# Swapping side chains on a minibinder for a RelE family toxin

The target was a type II toxin-antitoxin system RelE family toxin from Piscirickettsia.

Target sequence: MPTYELRFKKSAIKDLTKITKSLPKSKRRLLKEQIDSLSYNPQPENSKKLKGYDSLYRVNMDNYRVVYTIEKGCIYIIEVILVAHRGEVYKLLKQMKVT

Starting binder: QEEKLKKEFEEAFAGFKEAKGRDKKLAKKYFKKAAKIFKKALKNGFDAFDIFAAKYLEVLVDAD

Nothing was measured at the bench: all structures and effects on binding described here were computed predictions.

## Round 1: Gly45 to Asn, Leu57 to Phe

Changing the binder's Gly45 to Asn and Leu57 to Phe raised predicted affinity. On helix 3, Leu57 had rested against target Phe8, Leu16 and Lys32, and the larger ring also reached Ile35, suggesting a better fit to this largely hydrophobic patch. Loop residue 45 only grazed target Lys10 before and after. Neither swap was tested alone, and both entered the parent, the best design so far and the base for further swaps.

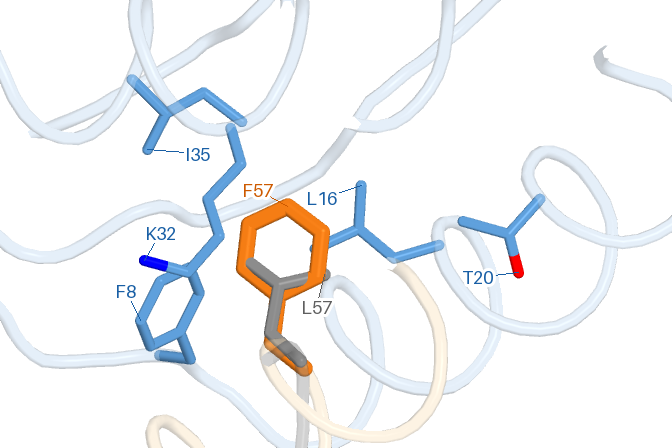
Leu57 to Phe, with the old side chain gray, the new one orange, and target Phe8, Leu16, Thr20, Lys32 and Ile35 blue. In every panel, a dashed line is a polar contact in that particular model; the discussion ignores those that don't recur across predictions.

## Round 2: Ala48 to Glu, Phe57 to Leu, Ala63 to Glu

Ala48 to Glu, Phe57 to Leu and Ala63 to Glu weakened the modelled interaction and were dropped. Leu57 gave up target Ile35, and binder Leu60 lost target Thr20. Residue 48 still had no lasting contact, while residue 63 kept its backbone hydrogen bond to target Arg28, so reduced packing seemed the likeliest cause.

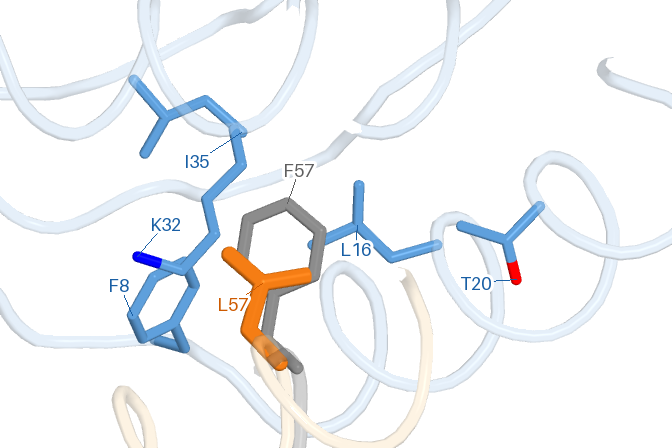
Phe57 to Leu beside target Phe8, Leu16, Lys32 and Ile35.

## Round 3: Phe13 to Tyr, Leu42 to Met, Asp62 to Glu

Phe13 to Tyr, Leu42 to Met and Asp62 to Glu were computed to be favorable together and joined the parent. On helix 2, Met42 kept leucine's contact with target Lys10, added a backbone hydrogen bond to it and reached Lys14. Flexible methionine may have suited the lysines' hydrocarbon stems. Residue 13 stayed off the interface, and Glu62 preserved the backbone hydrogen bond to target Lys25 and the salt bridge to Arg29.

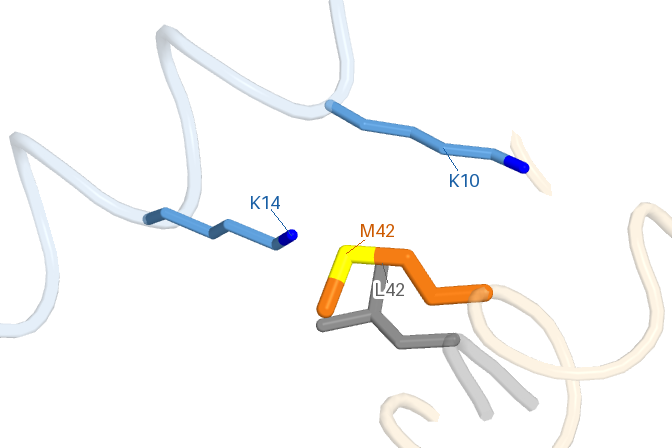
Leu42 to Met with target Lys10 and Lys14.

## Round 4: Phe57 to Trp

Phe57 to Trp left predicted affinity about the same, so Phe stayed. The bigger ring picked up target Thr20 and Leu31 but let go of Ile35. Binder Leu60 traded its contact with target Thr20 for a backbone hydrogen bond to Arg28. The gains and losses apparently cancelled.

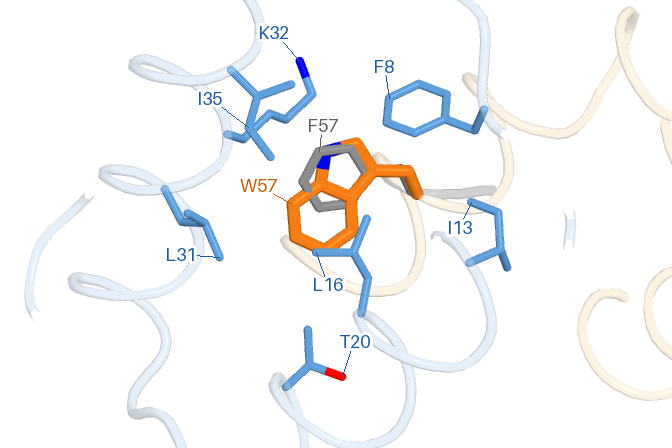
Phe57 to Trp among target Phe8, Leu16, Thr20, Leu31, Lys32 and Ile35.

## Round 5: Phe49 to Leu

Phe49 to Leu was computed to be roughly neutral and was not kept. On helix 3, the ring had lain across target Lys9, Lys10 and Ile13, whereas leucine made no lasting contact. Binder Met42 now met target Ile13, perhaps compensating.

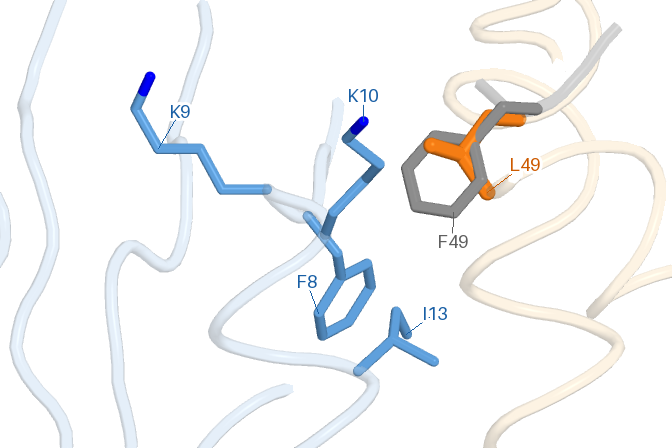
Phe49 to Leu near target Lys9, Lys10 and Ile13.

## Round 6: Glu62 to Met

With Glu62 to Met, the modelled interaction hardly changed, and the parent stood. At the end of helix 3, the backbone hydrogen bond to target Lys25 survived, but the salt bridge to Arg29 disappeared. Binder Lys20 also came near the similarly charged target Lys25. The bridge seemed to be worth little, as is common when water competes for charged groups.

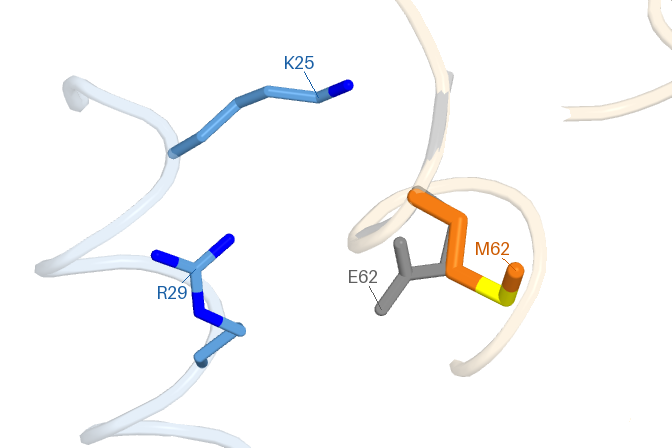
Glu62 to Met beside target Lys25 and Arg29.

## Round 7: Asp64 to Leu

Asp64 to Leu lowered predicted affinity and was rejected. The binder's last residue exchanged a salt bridge with target Lys25 for a backbone hydrogen bond to Arg28, and binder Leu60 slipped off target Thr20. An acid probably suited this positively charged neighborhood better than a greasy side chain.

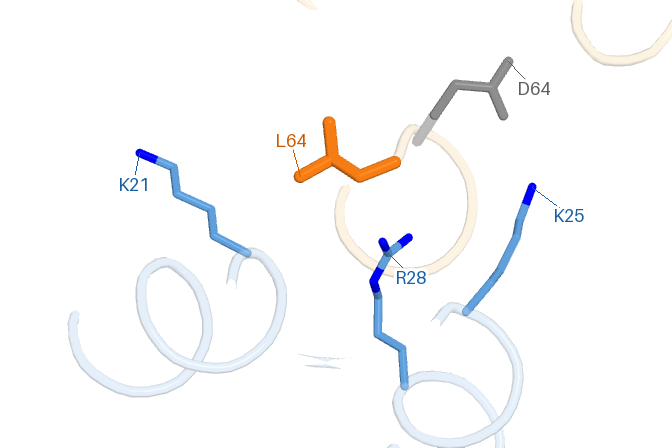
Asp64 to Leu with target Lys21, Lys25 and Arg28.

## Round 8: Phe49 to Met, Phe57 to Leu, Glu62 to Asp

The combination of Phe49 to Met, Phe57 to Leu and Glu62 to Asp was expected to hurt and was set aside. Met49 touched only target Lys10, Leu57 missed target Ile35, and Asp62 lacked the bridge to target Arg29. Binder Met42 and Ala53 also lost target Lys14 and Ile13, respectively. With losses so widespread, no single swap could be blamed.

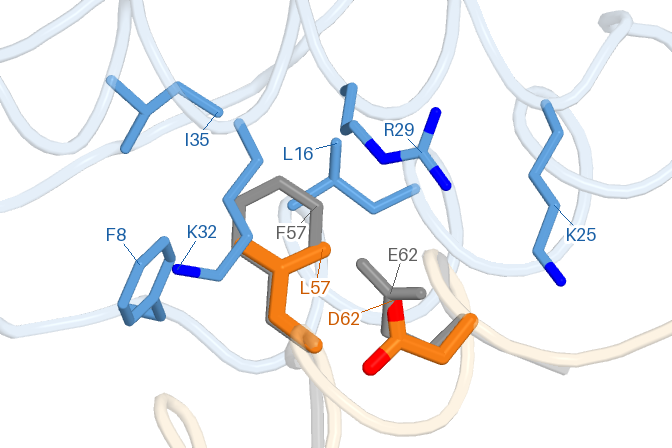
Phe57 to Leu and Glu62 to Asp with target Phe8, Leu16, Lys25, Arg29, Lys32 and Ile35.

## Round 9: Phe38 to Asp

Predicted affinity held roughly level after Phe38 to Asp, and the parent kept Phe. This helix 2 ring had leaned on target Ile13, which aspartate only brushed. Tolerance of so drastic a change suggested a peripheral contact.

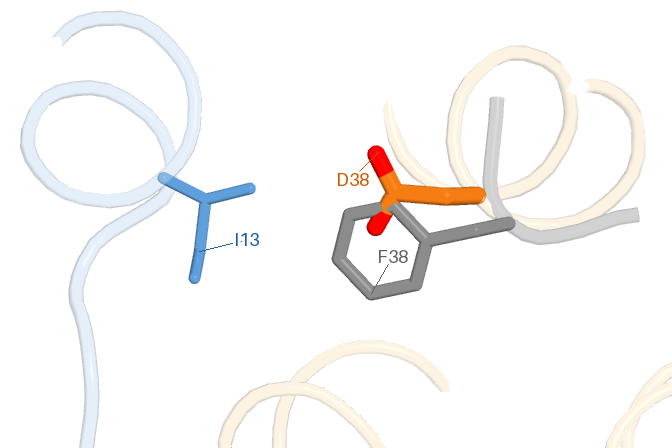
Phe38 to Asp next to target Ile13.

## Round 10: Met42 to Ala, Phe57 to Met

Met42 to Ala plus Phe57 to Met was computed to be strongly unfavorable and was discarded. The binder could not be placed reliably, leaving its new contacts unknown. Shortening the side chain at target Lys10 and Lys14 while removing the ring at target Phe8, Leu16 and Ile35 may have loosened two anchors at once.

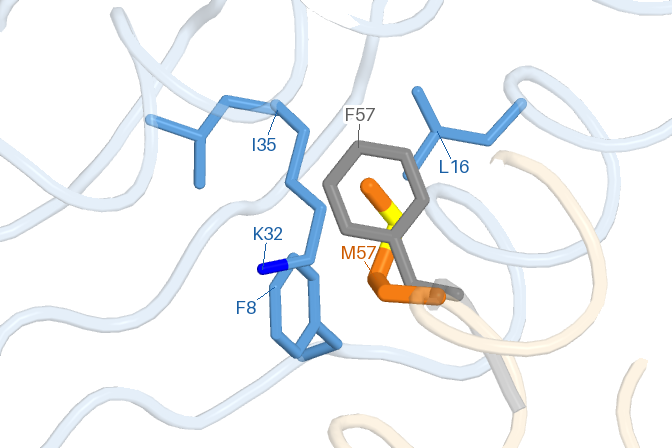
Phe57 to Met with target Phe8, Leu16, Lys32 and Ile35.

## Round 11: Ala54 to Pro

Ala54 to Pro strengthened the modelled interaction and was carried forward. Alanine had only skimmed target Phe8, while proline settled against it. Proline often disrupts helices, but at this spot in helix 3 the extra nonpolar contact apparently outweighed any backbone cost.

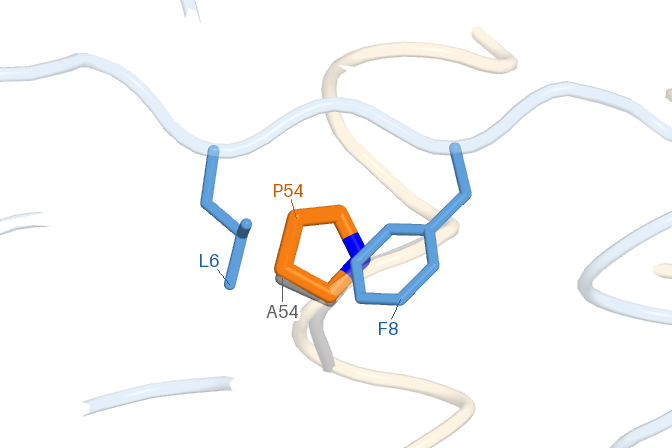
Ala54 to Pro beside target Leu6 and Phe8.

## Round 12: Phe38 to Ile, Phe57 to Trp, Val61 to Arg

After Phe38 to Ile, Phe57 to Trp and Val61 to Arg, predicted affinity was lower, and none was retained. Val61 had nestled among target Arg28, Arg29 and Lys32; arginine kept only Lys32 and put a positive charge beside it. Ile38 scarcely reached target Ile13, Trp57 added target Leu31, and neighboring contacts were reshuffled. Since Trp57 and another change at 38 had each been tolerated alone, repulsion at 61 was the leading suspect.

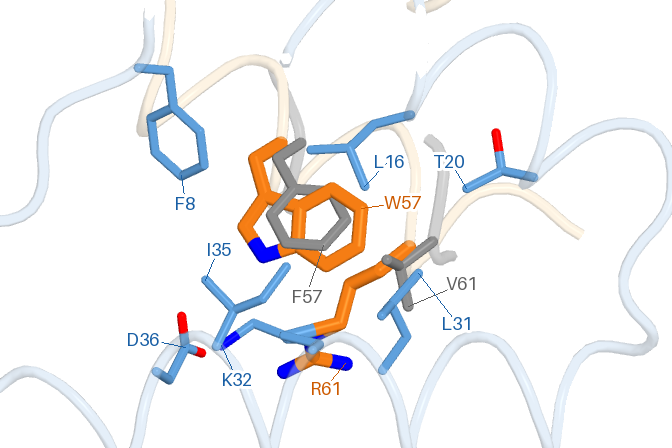
Phe57 to Trp and Val61 to Arg among target Phe8, Leu16, Leu31, Lys32 and Ile35.

## Round 13: Met42 to Tyr, Phe49 to Glu

Met42 to Tyr with Phe49 to Glu made the modelled interaction much weaker, so the parent remained. Tyr42 still touched target Lys10 but lost the backbone hydrogen bond and the reach to Lys14. Glu49 gave up the ring's packing on target Lys9 and Lys10, and a hydrogen bond from binder Asn45 to target Lys10 vanished. Around these lysines, a snug fit seemed to matter more than an opposite charge.

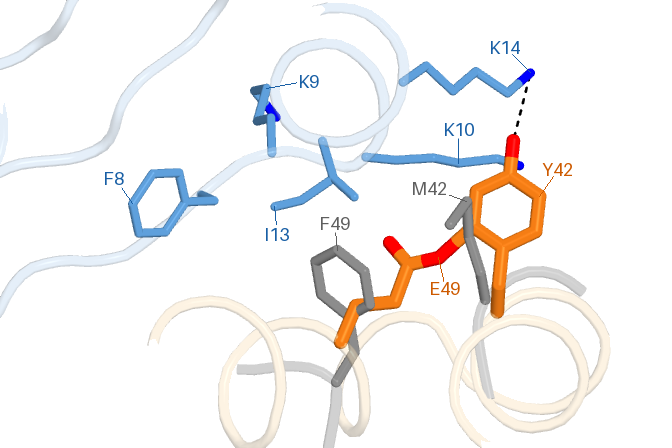
Met42 to Tyr and Phe49 to Glu near target Lys9, Lys10, Ile13 and Lys14.

## Round 14: Glu58 to Gln, Val61 to Glu

Glu58 to Gln and Val61 to Glu were expected to hurt badly and went no further. No trustworthy complex emerged to explain why. In the parent, both residues had lain against target Lys32. Designs with either charge at 61 had now fallen behind, hinting at a preference for a compact nonpolar residue, though neither swap was isolated.

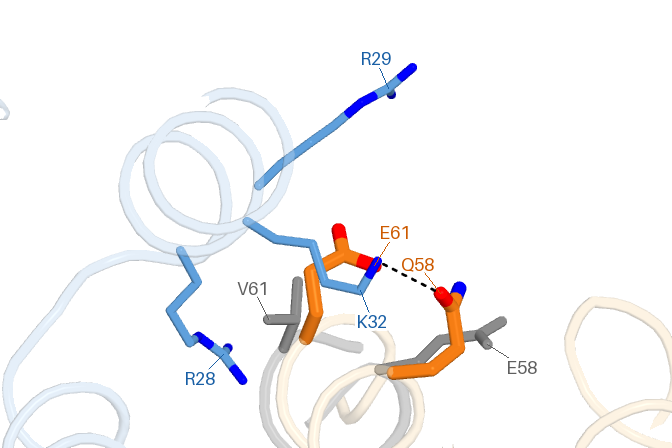
Val61 to Glu and Glu58 to Gln with target Arg28, Arg29 and Lys32.

## Round 15: Ala41 to Leu

Ala41 to Leu gave higher predicted affinity and entered the parent. Neither side chain on helix 2 consistently touched the target. Elsewhere, binder Phe49 gained target Ile13 and binder Phe57 gained target Leu31, while binder Met42 and Ala53 lost target Lys14 and Ile13, respectively. The benefit was presumably indirect, perhaps through the packing of the binder's own helices.

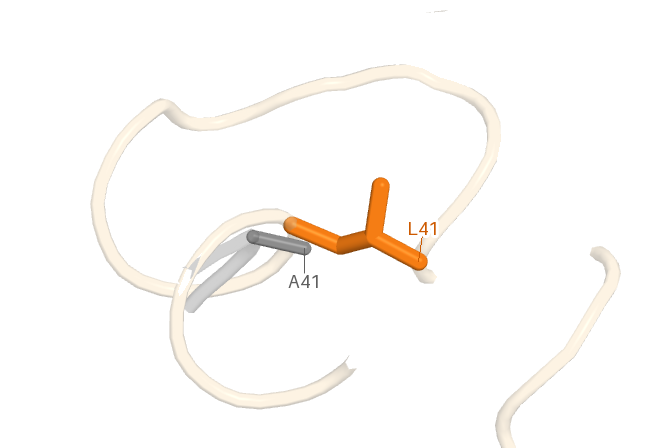
Ala41 to Leu, with no target residue near enough to draw.

## Round 16: Lys40 to Leu

Lys40 to Leu made little difference to the modelled interaction and was left behind. This helix 2 position had no persistent target contact with either side chain.

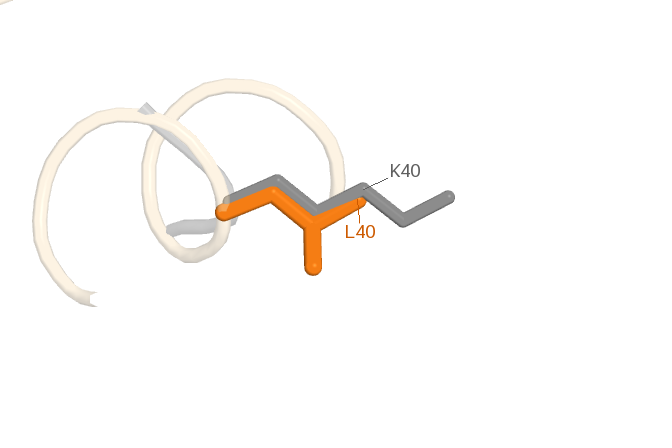
Lys40 to Leu, with no target residue within drawing range.

## Round 17: Tyr56 to Phe, Phe57 to Leu, Glu58 to Lys

Tyr56 to Phe, Phe57 to Leu and Glu58 to Lys were computed to be unfavorable, leaving the parent unchanged. Residues 56 and 58 still met target Ile13 and Lys32, respectively. However, Leu57 lost target Leu31 and Ile35, and binder Glu62 lost its bridge to target Arg29. Poorer packing and added positive charge could both have contributed.

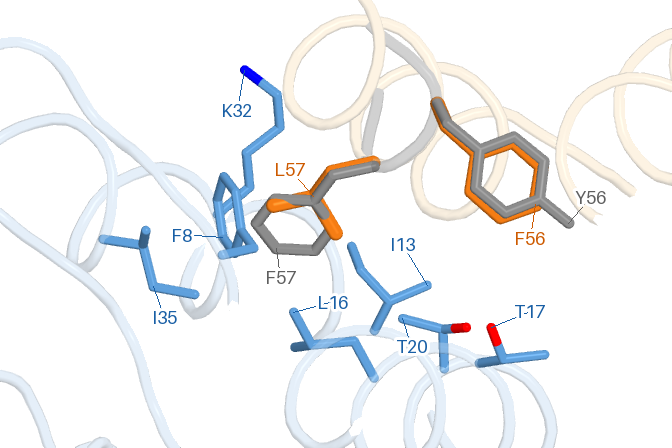
Phe57 to Leu and Tyr56 to Phe beside target Phe8, Ile13, Leu16, Lys32 and Ile35.

## Round 18: Lys4 to Arg, Phe38 to Ile, Asp50 to Ile

Lys4 to Arg, Phe38 to Ile and Asp50 to Ile were expected to help, and all were kept. On helix 3, Asp50 had only brushed target Arg7 and Phe8, whereas isoleucine sat against Arg7, plausibly contributing to the gain. Binder Ala53 also recovered target Ile13. Residue 4 remained off the interface, Ile38 withdrew from target Ile13, and binder Glu62 no longer bridged to target Arg29.

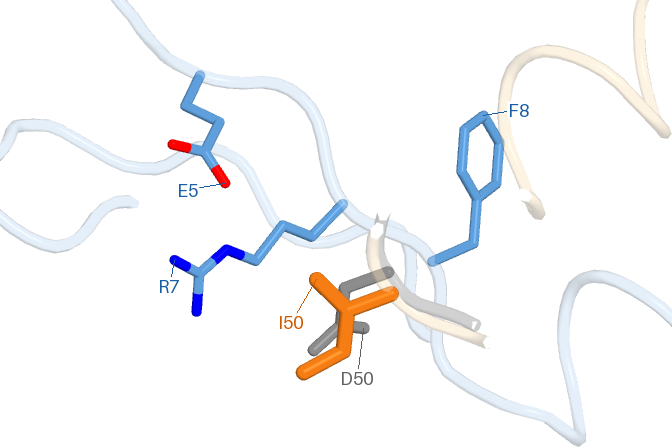
Asp50 to Ile with target Glu5, Arg7 and Phe8.

## Round 19: Asn45 to Ile, Phe57 to Leu, Glu58 to Leu

Asn45 to Ile, Phe57 to Leu and Glu58 to Leu sharply lowered predicted affinity and were rejected. The bound arrangement was too uncertain to read. The swaps replaced a hydrogen-bond partner of target Lys10, the central aromatic ring and an acid beside target Lys32, any of which might have mattered.

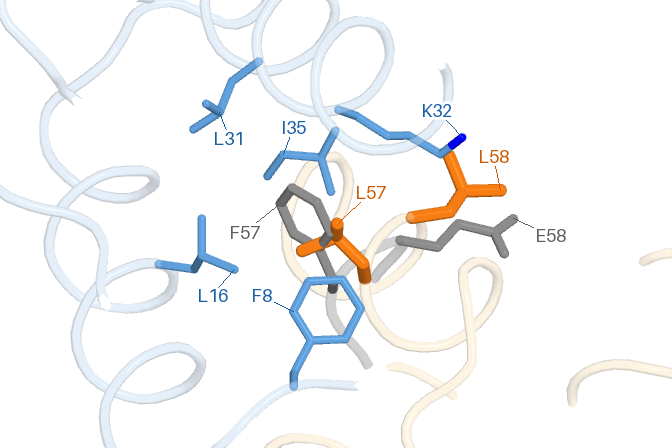
Phe57 to Leu and Glu58 to Leu near target Phe8, Leu16, Leu31, Lys32 and Ile35.

## The final design

The round 18 design was the best overall, with a confidently modelled interface and far higher predicted affinity than the start. It carried Lys4 to Arg, Phe13 to Tyr, Phe38 to Ile, Ala41 to Leu, Leu42 to Met, Gly45 to Asn, Asp50 to Ile, Ala54 to Pro, Leu57 to Phe and Asp62 to Glu.

Final binder: QEERLKKEFEEAYAGFKEAKGRDKKLAKKYFKKAAKIIKKLMKNNFDAFIIFAPKYFEVLVEAD

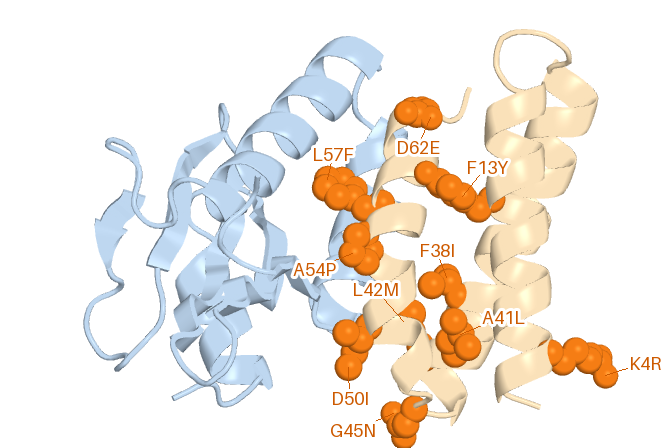
The final complex, with the target pale blue, the binder pale orange and side chains changed from the start as orange spheres.

## What this target wants from a binder

The predictions favored a largely nonpolar face on helix 3, even though the target surface was rich in lysine and arginine. At its center, binder position 57 suited an aromatic ring against target Phe8, Leu16, Leu31, Lys32 and Ile35, with Phe and Trp about equal. Around it, the favored design put Pro54 on target Phe8, Ile50 on target Arg7, Ala53 and Tyr56 on target Ile13, Leu60 on target Leu16, Thr17 and Thr20, and compact Val61 among target Arg28, Arg29 and Lys32.

Toward the edges, the predictions favored flexible Met42 and hydrogen-bonding Asn45 at target Lys10, an acid at 64 for target Lys25, and Leu41 away from direct contact. Single swaps at binder positions 38, 40, 49 and 62 were tolerated.

The clearest thing to avoid was replacing the terminal acid with leucine. Evidence from combined swaps also argued against Leu or Met at 57, either charge at 61, losing the acid at 58, and Ala or Tyr at 42.